# Editing a nanobody against a Lachnospiraceae DUF3783 domain-containing protein

The target, possibly one domain of the full protein: MEQSKILLYNLKSAKGSKIEKLCKRLSIEVKHVVEEEYLNSIGNLAGTLEKKEDNQLNGRTEEAFQDEMFIMVNFTDSLLDQFLKEYRKTHIDSVSLRAIMTPNNQVWNSYELYHELCRERDAMKAFE

The starting nanobody: EVQLVESGGGLVQAGGSLRLSCVASGISLKHFPTAWYRQPPGNERDWVATIYDDRTKYADSVKGRFTVSRDNAKNTLYLQMNSLEPEDTATYYCWDYLYVIWGQGTLVTVSS

Predicted starting complex, target first:
């Protein structure tokens, strides 16, 4: 069984602490991603891919985003269902940028995933 | 294997109807909102409709003509398109907000 993990961005707050406590109850490993790691692939941060030195992106000077975000890694369908139910039940304030790591997006770095989530966030806000 | 596969596109005359399907495999659509987007030739992708549970939202340009639905047992998202107009010509994509994944797209061409 693969270890379930969650990658937390800009969640060193009371909200972040509530998420960590939920994850501990569900045996989900927590990693706080720091700005210096944003250019590593999501898979590398999750421990599923090796770091590629030649694959580091061209002279990235992009400023680190400050938005809250989290990425769920190795969640089974049942764990995902349980996590979402418990999240609502414990009244933790929402984090609008959230994703599941997939084979497709694990090769992206944090900036690429963040920008993809932001592009679609306006459509989600219109839904709510 | 994680993928979304759209189908049901084709050529239809203005005023006609089509029903699009999006079948998910390797993921469950029920956990979070899922959506239809479309990309007209030479343009950016535009949001069309979103569904979560029994709540739906639509872009102004399609309200009253399009209906989104989801069958969780079949893990399939649908888009019923009625009163089609040439401006509806586009490649239609399904999107899952939680898995951050697009399908391959299905082309809809509406002739005048």
């Amino acid at each position: 069984m693969e270890q379930s993990k969650i990658l937390l961005y800009n969640l060193k707050s009371a909200k972040g602490s509530k998420i960590e406590k939920l994850c501990k109850r569900l045996s989900i490993e927590v990693k706080h991603v720091v700005e210096e790691e944003y250019l590593n692939s999501i898979g590398n941060l999750a421990g599923t891919l090796e770091k590629k030195e030649d694959n580091q992106l061209n002279g990235r000077t992009e400023e680190a985003f400050q938005d809250e975000m989290f990425i769920m890694v190795n969640f089974t369908d049942s764990l995902l269902d349980q996590f979402l139910k418990e999240y609502r039940k414990t009244h933790i304030d929402s984090v609008s940028l959230r994703a599941i790591m997939t084979p497709n997006n694990q090769v992206w770095n944090s900036y690429e995933l963040y920008h993809e989530l932001c592009r679609e966030r306006d459509a989600m806000k219109a839904f709510e | 294997e994680v993928q979304l596969v759209e189908s049901g596109g084709g050529l239809v005359q203005a005023g006609g109807s089509l029903r699009l399907s999006c079948v998910a495999s390797g993921i469950s659509l029920k956990h979070f909102p899922t959506a239809w987007y479309r990309q007209p030739p030479g343009n950016e992708r535009d949001w069309v409709a979103t569904i979560y549970d029994d709540r739906t939202k639509y872009a102004d340009s399609v309200k009253g003509r399009f209906t989104v639905s989801r069958d969780n047992a079949k893990n399939t998202l649908y888009l019923q398109m009625n009163s089609l107009e040439p401006e509806d010509t586009a490649t239609y994509y399904c999107w899952d907000y939680l898995y951050v994944i697009w399908g391959q797209g299905t082309l809809v061409t509406v002739s005048s």

Both chains are numbered sequentially, without an antibody numbering scheme. All structures and outcomes here are computed, not measured.

The site combines helices, strands and loops. The binder's CDR3 lies against the target's strand at Ala99 and Ile100 and reaches the helix bearing Glu116, Glu120 and Met124. CDR2 gathers around target Phe127, while CDR1 spans from Met124 to another helix, at Asp77 and Asp81. Each candidate is compared with the working design, the best so far.

## Candidate 1: Y99F

Y99F, in CDR3, is predicted to bind worse. The binder's Tyr99 rests against target Ile100 and Thr102, but with phenylalanine the complex cannot be modelled confidently. Only a hydroxyl is removed, so that group may matter, although the contacts do not show how.

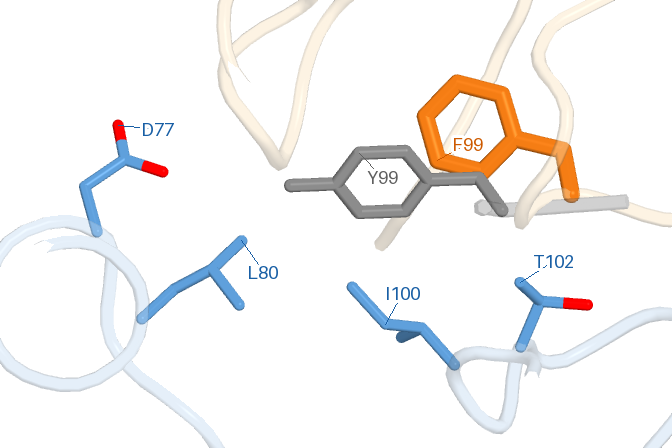
Y99F near target Ile100 and Thr102, with the old side chain gray, the new one orange and target residues blue. Dashes in these pictures mark polar contacts in a single prediction; the text counts only contacts that most of the models share.

## Candidate 2: W95G and L98R

These CDR3 edits are strongly disfavored by the calculation, and no reliable pose emerges. Originally, binder Trp95 covers target Glu120, while binder Leu98 touches Met72, Leu80, Ala99 and Ile100, sharing a backbone hydrogen bond with the last. Losing the large ring or placing charge among nonpolar groups could each be responsible.

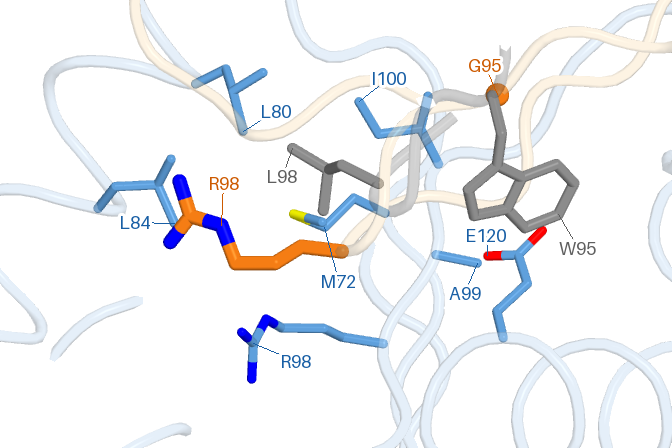
W95G and L98R with target Met72, Leu80, Ile100 and Glu120.

## Candidate 3: S28N

S28N, in CDR1, leaves predicted binding about the same. Both small polar side chains only graze target Asp77. Binder Val100 gains contact with target Glu116 without evident benefit, and the edit is not kept.

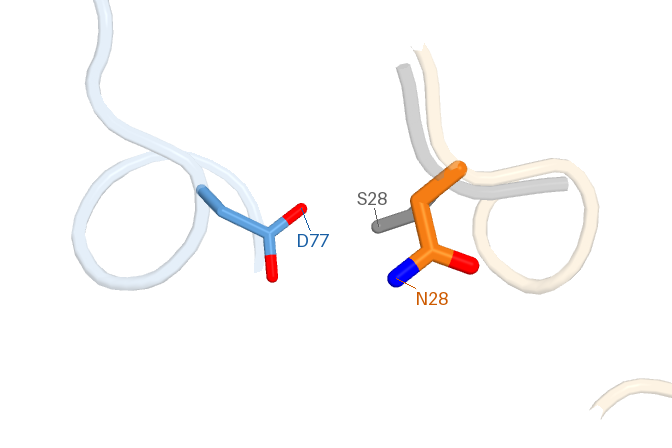
S28N beside target Asp77.

## Candidate 4: Y99D

The predicted effect of Y99D is strongly negative. A short carboxylate replaces the ring lying on target Ile100 and Thr102, and the binder's placement becomes uncertain. Charge probably suits this partly nonpolar surface poorly.

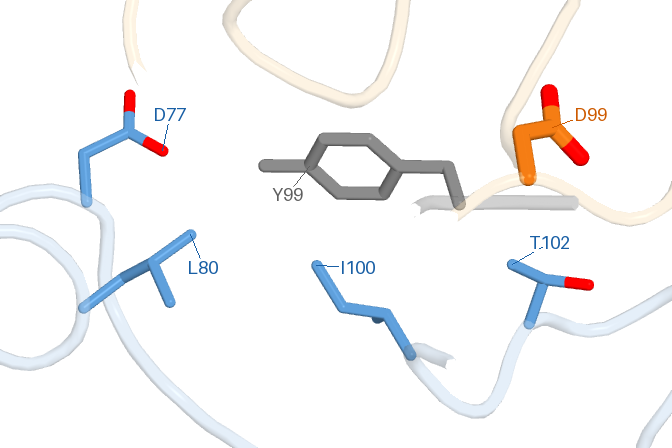
Y99D near target Ile100 and Thr102.

## Candidate 5: K30R

The calculation is indifferent to K30R in CDR1. Lysine scarcely reaches target Asp77, whereas arginine forms salt bridges with Asp77 and Asp81. Exposed ion pairs often gain little over contact with water, which may apply here. Lysine stays.

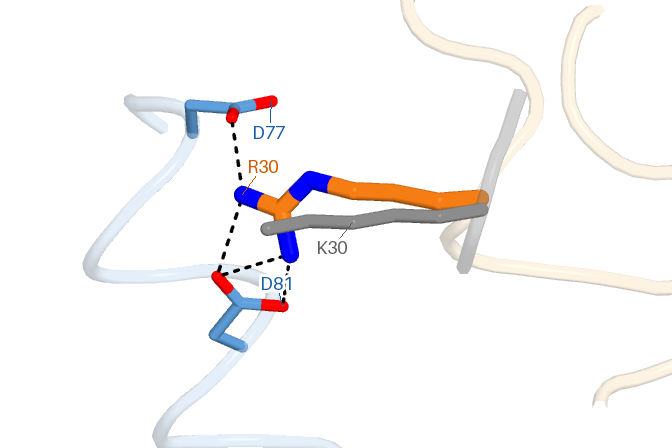
K30R with target Asp77 and Asp81.

## Candidate 6: P33A

P33A, in CDR1, outperforms the working design in silico and is carried forward. Alanine touches target Met124 just as proline does, and binder Val100 picks up target Glu116. That contact also appears with S28N, so a likelier explanation is that the smaller, less constrained residue lets the loop settle.

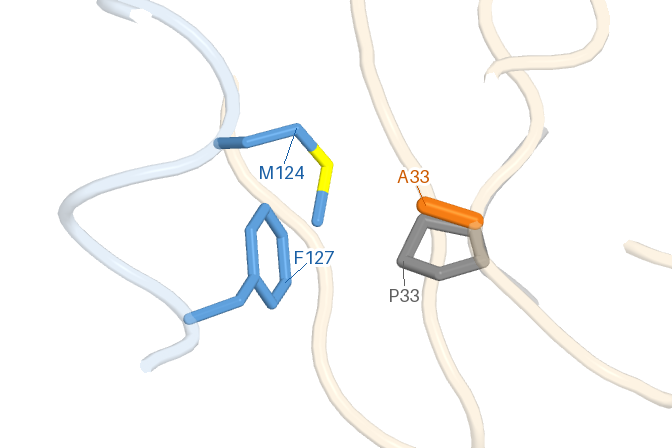
P33A near target Met124 and Phe127.

## Candidate 7: R55P and L98R

Together, R55P in CDR2 and L98R in CDR3 are predicted to bind far worse, with no dependable pose. Binder Arg55 originally lies against target Phe127 and hydrogen-bonds to its backbone, a bond proline cannot donate. The second edit puts a positive charge near the target's own Arg98. Either could be costly.

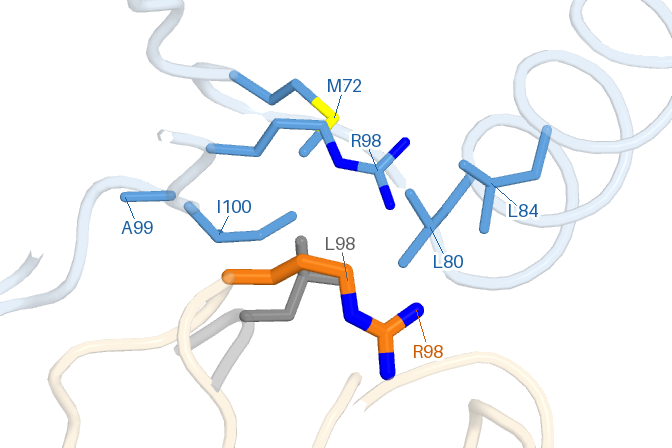
L98R among target Met72, Leu80, Arg98 and Ile100.

## Candidate 8: K30R

With Ala33 now in the binder, K30R is again neutral in silico. The salt bridges to target Asp77 and Asp81 return. Binder His31 gains a hydrogen bond to Asp81, while Trp95 loses contact with target Glu116. The working design is unchanged.

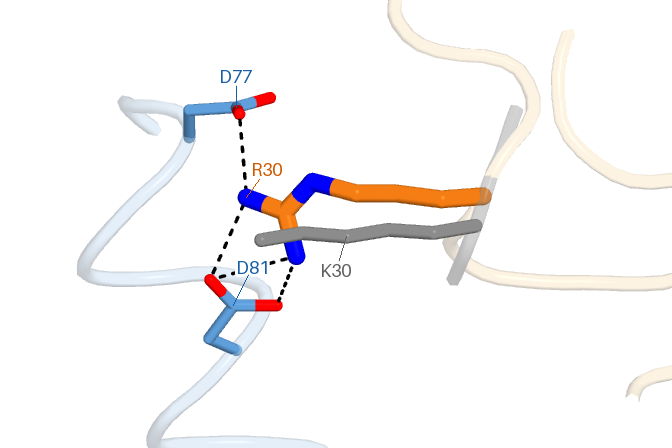
K30R beside target Asp77 and Asp81.

## Candidate 9: W95R

W95R is favored by the calculation and joins the working design. Tryptophan merely lies against target Glu116 and Glu120, whereas arginine forms salt bridges with both. The backbone of binder Tyr99 also gains a hydrogen bond to target Asn105. Matching the helix's negative charge apparently outweighs the contacts lost between binder Tyr37 and Glu120, including a hydrogen bond, and between binder Val100 and target Leu117.

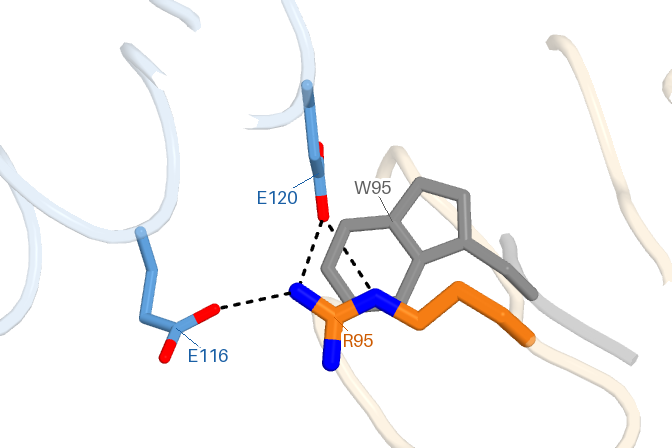
W95R with target Glu116 and Glu120.

## Candidate 10: T50W and L98I

T50W in CDR2, combined with L98I, underperforms badly in silico. Tryptophan extends the threonine's contact with target Phe127 to Met124. Isoleucine preserves the backbone bond to target Ile100 but trades Leu80 for Met72, and binder Tyr97 leaves target Ala123. Either the added bulk or the altered branching may disturb the fit.

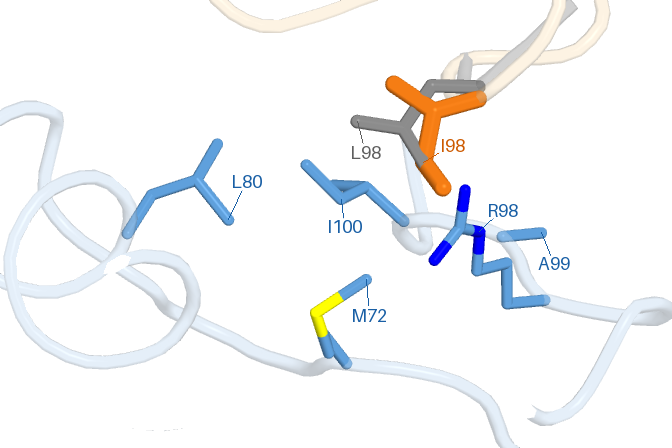
L98I near target Met72, Leu80 and Ile100.

## Candidate 11: Y99W

Y99W is predicted to bind much worse. Tryptophan still touches target Ile100 and Thr102, but the backbone bond to Asn105 disappears. Binder Leu98 gains target Met72, while Tyr97 loses Ala123. The larger ring may shift CDR3. With phenylalanine and aspartate also disfavored, this position seems to need tyrosine's combination of shape and polarity.

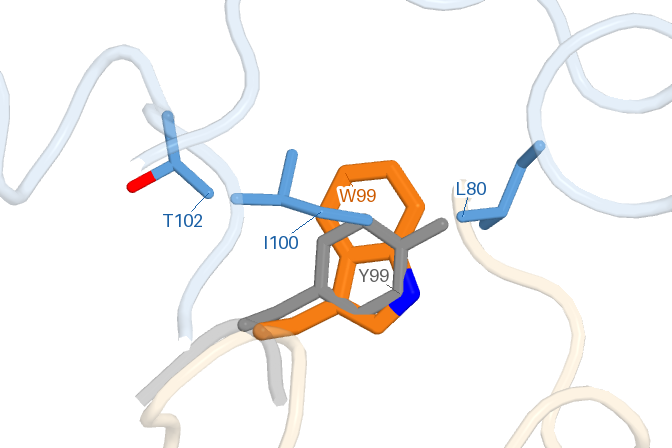
Y99W against target Ile100 and Thr102.

## Candidate 12: H31M and T56I

For H31M in CDR1 with T56I in CDR2, the predicted effect is sharply negative. Methionine stays against target Asp77, Leu80 and Asp81 but gives up histidine's hydrogen bonds to both aspartates and its contact with Leu84. Bonds from binder Ser28 to Asp77 and Tyr99 to target Asn105 also vanish, though binder Trp47 gains Ala123. Binder position 56 only brushes target Phe127 either way, so the lost hydrogen bonds are the likelier, though unproven, cause.

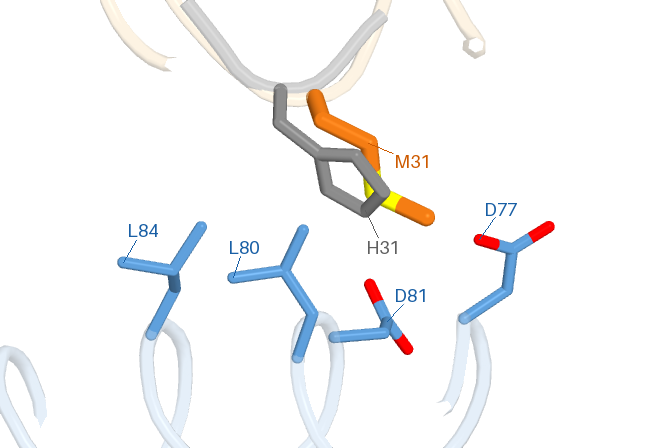
H31M with target Asp77, Leu80, Asp81 and Leu84.

## Candidate 13: Y52F and T56I

The calculation disfavors this CDR2 pair. Binder Tyr52 touches target Met124 and Phe127, but phenylalanine retains only Phe127, and binder Tyr97 loses Ala123. Ile56 remains peripheral. Reduced coverage of the target helix could explain the result, but neither edit is tested alone.

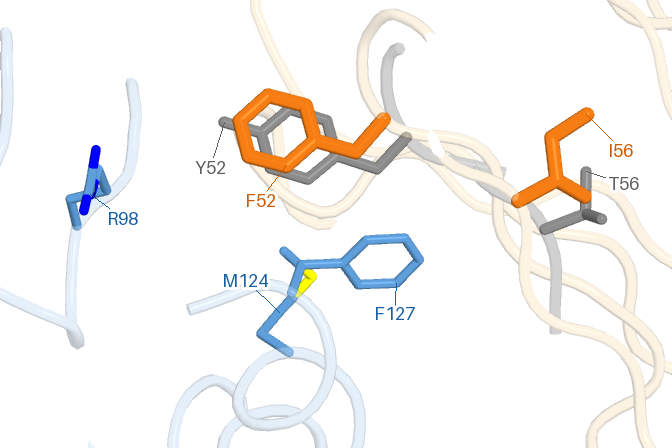
Y52F and T56I near target Met124 and Phe127.

## Candidate 14: H31Y and D54G

H31Y with D54G in CDR2 is predicted to bind better, and both edits are kept. Like histidine, tyrosine touches target Leu80 and Leu84 and hydrogen-bonds to Asp81, and it bonds to Asp77 through that residue's backbone. Binder Val2 gains target Thr102 and Pro103, while Leu98 loses target Arg98. A larger polar ring plausibly suits this mixed surface. Binder position 54 makes no steady contact, but glycine could help indirectly, so the credit cannot be divided.

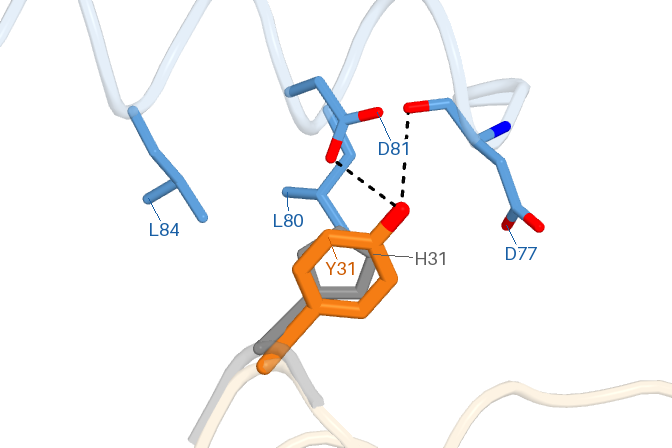
H31Y with target Asp77, Leu80, Asp81 and Leu84.

## Candidate 15: A33P

Restoring proline with A33P has a large negative predicted effect. Its contact with target Met124 persists and binder Leu98 gains Leu80, but binder Tyr52 loses Met124 and Val2 leaves target Thr102 and Pro103. Proline seems to alter how the whole binder sits.

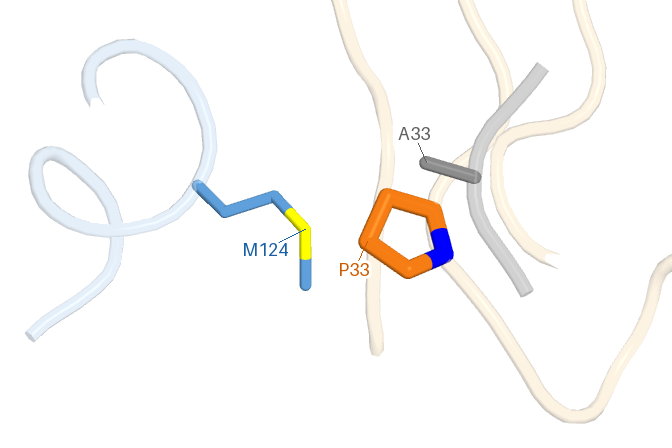
A33P against target Met124.

## Candidate 16: R95G and V100D

These CDR3 edits fall far behind in silico and yield no trustworthy pose. Glycine cannot form the binder's salt bridges to target Glu116 and Glu120. Aspartate replaces a valine nestled against target Trp108, Leu113 and Glu116, putting negative charge beside nonpolar groups and another acid. Both are plausible liabilities.

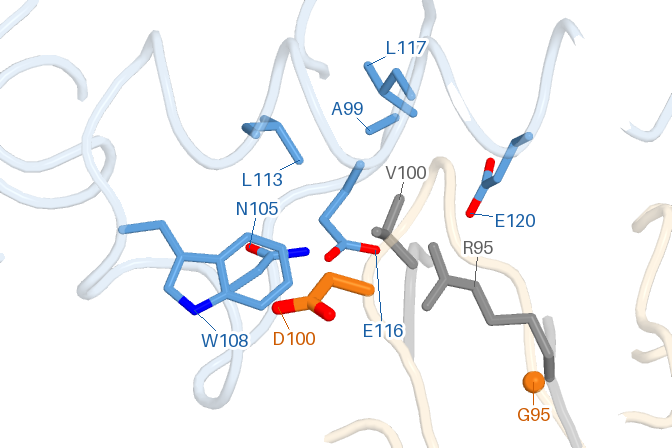
R95G and V100D laid onto the earlier design's pose, with target Trp108, Leu113, Glu116 and Glu120.

## Candidate 17: F32Q

F32Q, in CDR1, is heavily disfavored by the calculation. Phenylalanine sits against target Met124, whereas glutamine only skims it and target Arg98. Binder Arg95 loses some contact with Glu120, though Leu98 regains target Arg98. A polar amide is probably a poor substitute for a ring beside methionine.

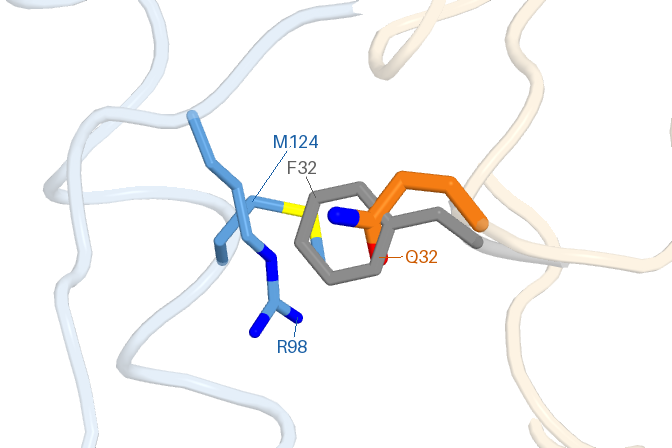
F32Q near target Arg98 and Met124.

## Candidate 18: T50L

T50L makes no clear difference to predicted binding. Leucine adds target Ala123 and Met124 to the threonine's contact with Phe127, and binder Leu98 regains target Arg98. There seems to be room for a moderately larger side chain, but extra contact brings no advantage, and threonine stays.

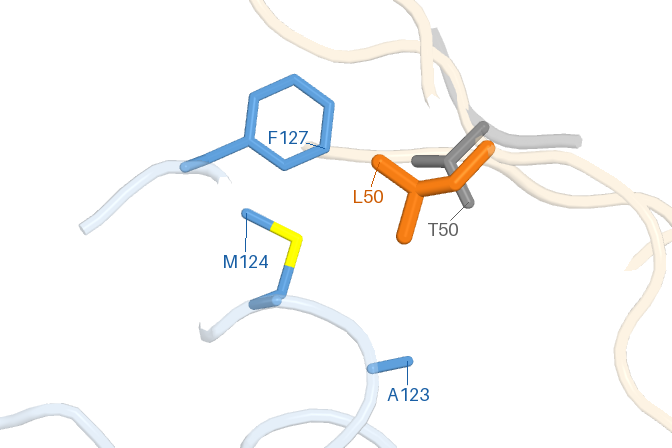
T50L with target Ala123, Met124 and Phe127.

## Candidate 19: A33I

A33I is predicted to bind far worse. Isoleucine still touches target Met124, and the binder adds contacts with target Arg98, Glu116 and Glu120. As with proline, however, binder Tyr52 loses Met124 and Val2 loses target Thr102 and Pro103. The shared pattern suggests that this position has little room to spare.

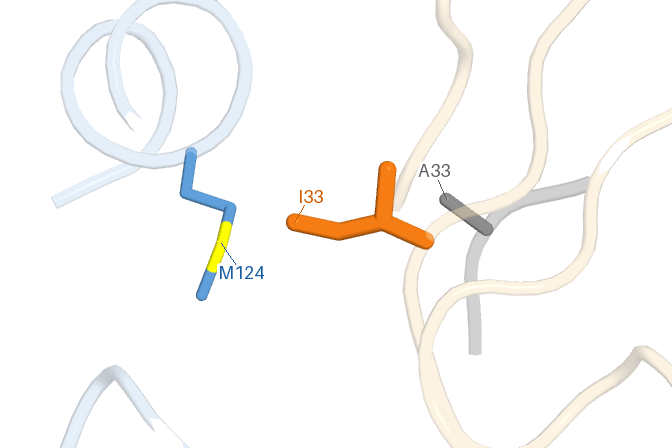
A33I against target Met124.

## What the predictions favor

The best design is candidate 14, carrying H31Y, P33A, D54G and W95R. It is predicted to bind far better than the start, with a confidently modelled interface.

Final sequence: EVQLVESGGGLVQAGGSLRLSCVASGISLKYFATAWYRQPPGNERDWVATIYDGRTKYADSVKGRFTVSRDNAKNTLYLQMNSLEPEDTATYYCRDYLYVIWGQGTLVTVSS

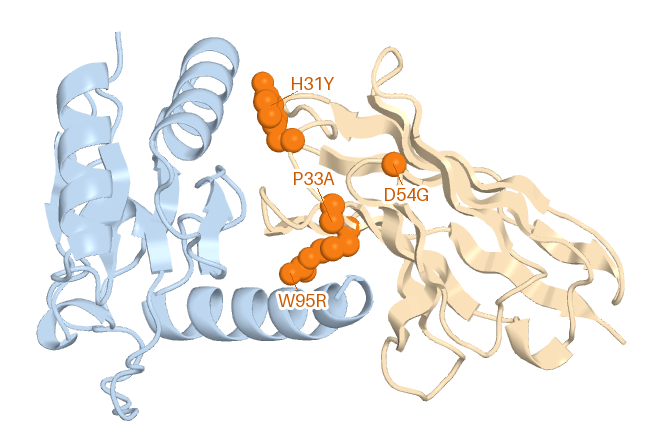
The final complex, with the target pale blue, the binder pale orange and side chains that differ from the start as orange spheres.

In CDR3, the predictions favor arginine at binder position 95, facing target Glu116 and Glu120, and tyrosine at 99, against Ile100 and Thr102. Binder Leu98 pairs its backbone with target Ile100, and Val100 meets Trp108 and Leu113. Both appear best left nonpolar, although they are only edited in combinations.

In CDR1, the favored pattern is a hydrogen-bonding ring at 31 for target Asp77 and Asp81, then phenylalanine at 32 and a small alanine at 33 against Met124. In CDR2, Thr50, Tyr52, Arg55 and Lys57 surround target Phe127, and leucine is tolerated at 50.

The calculations argue against proline or isoleucine at binder position 33, glutamine at 32, and phenylalanine, aspartate or tryptophan at 99. Added contacts alone, as with arginine at 30 or leucine at 50, are no guarantee of better predicted binding.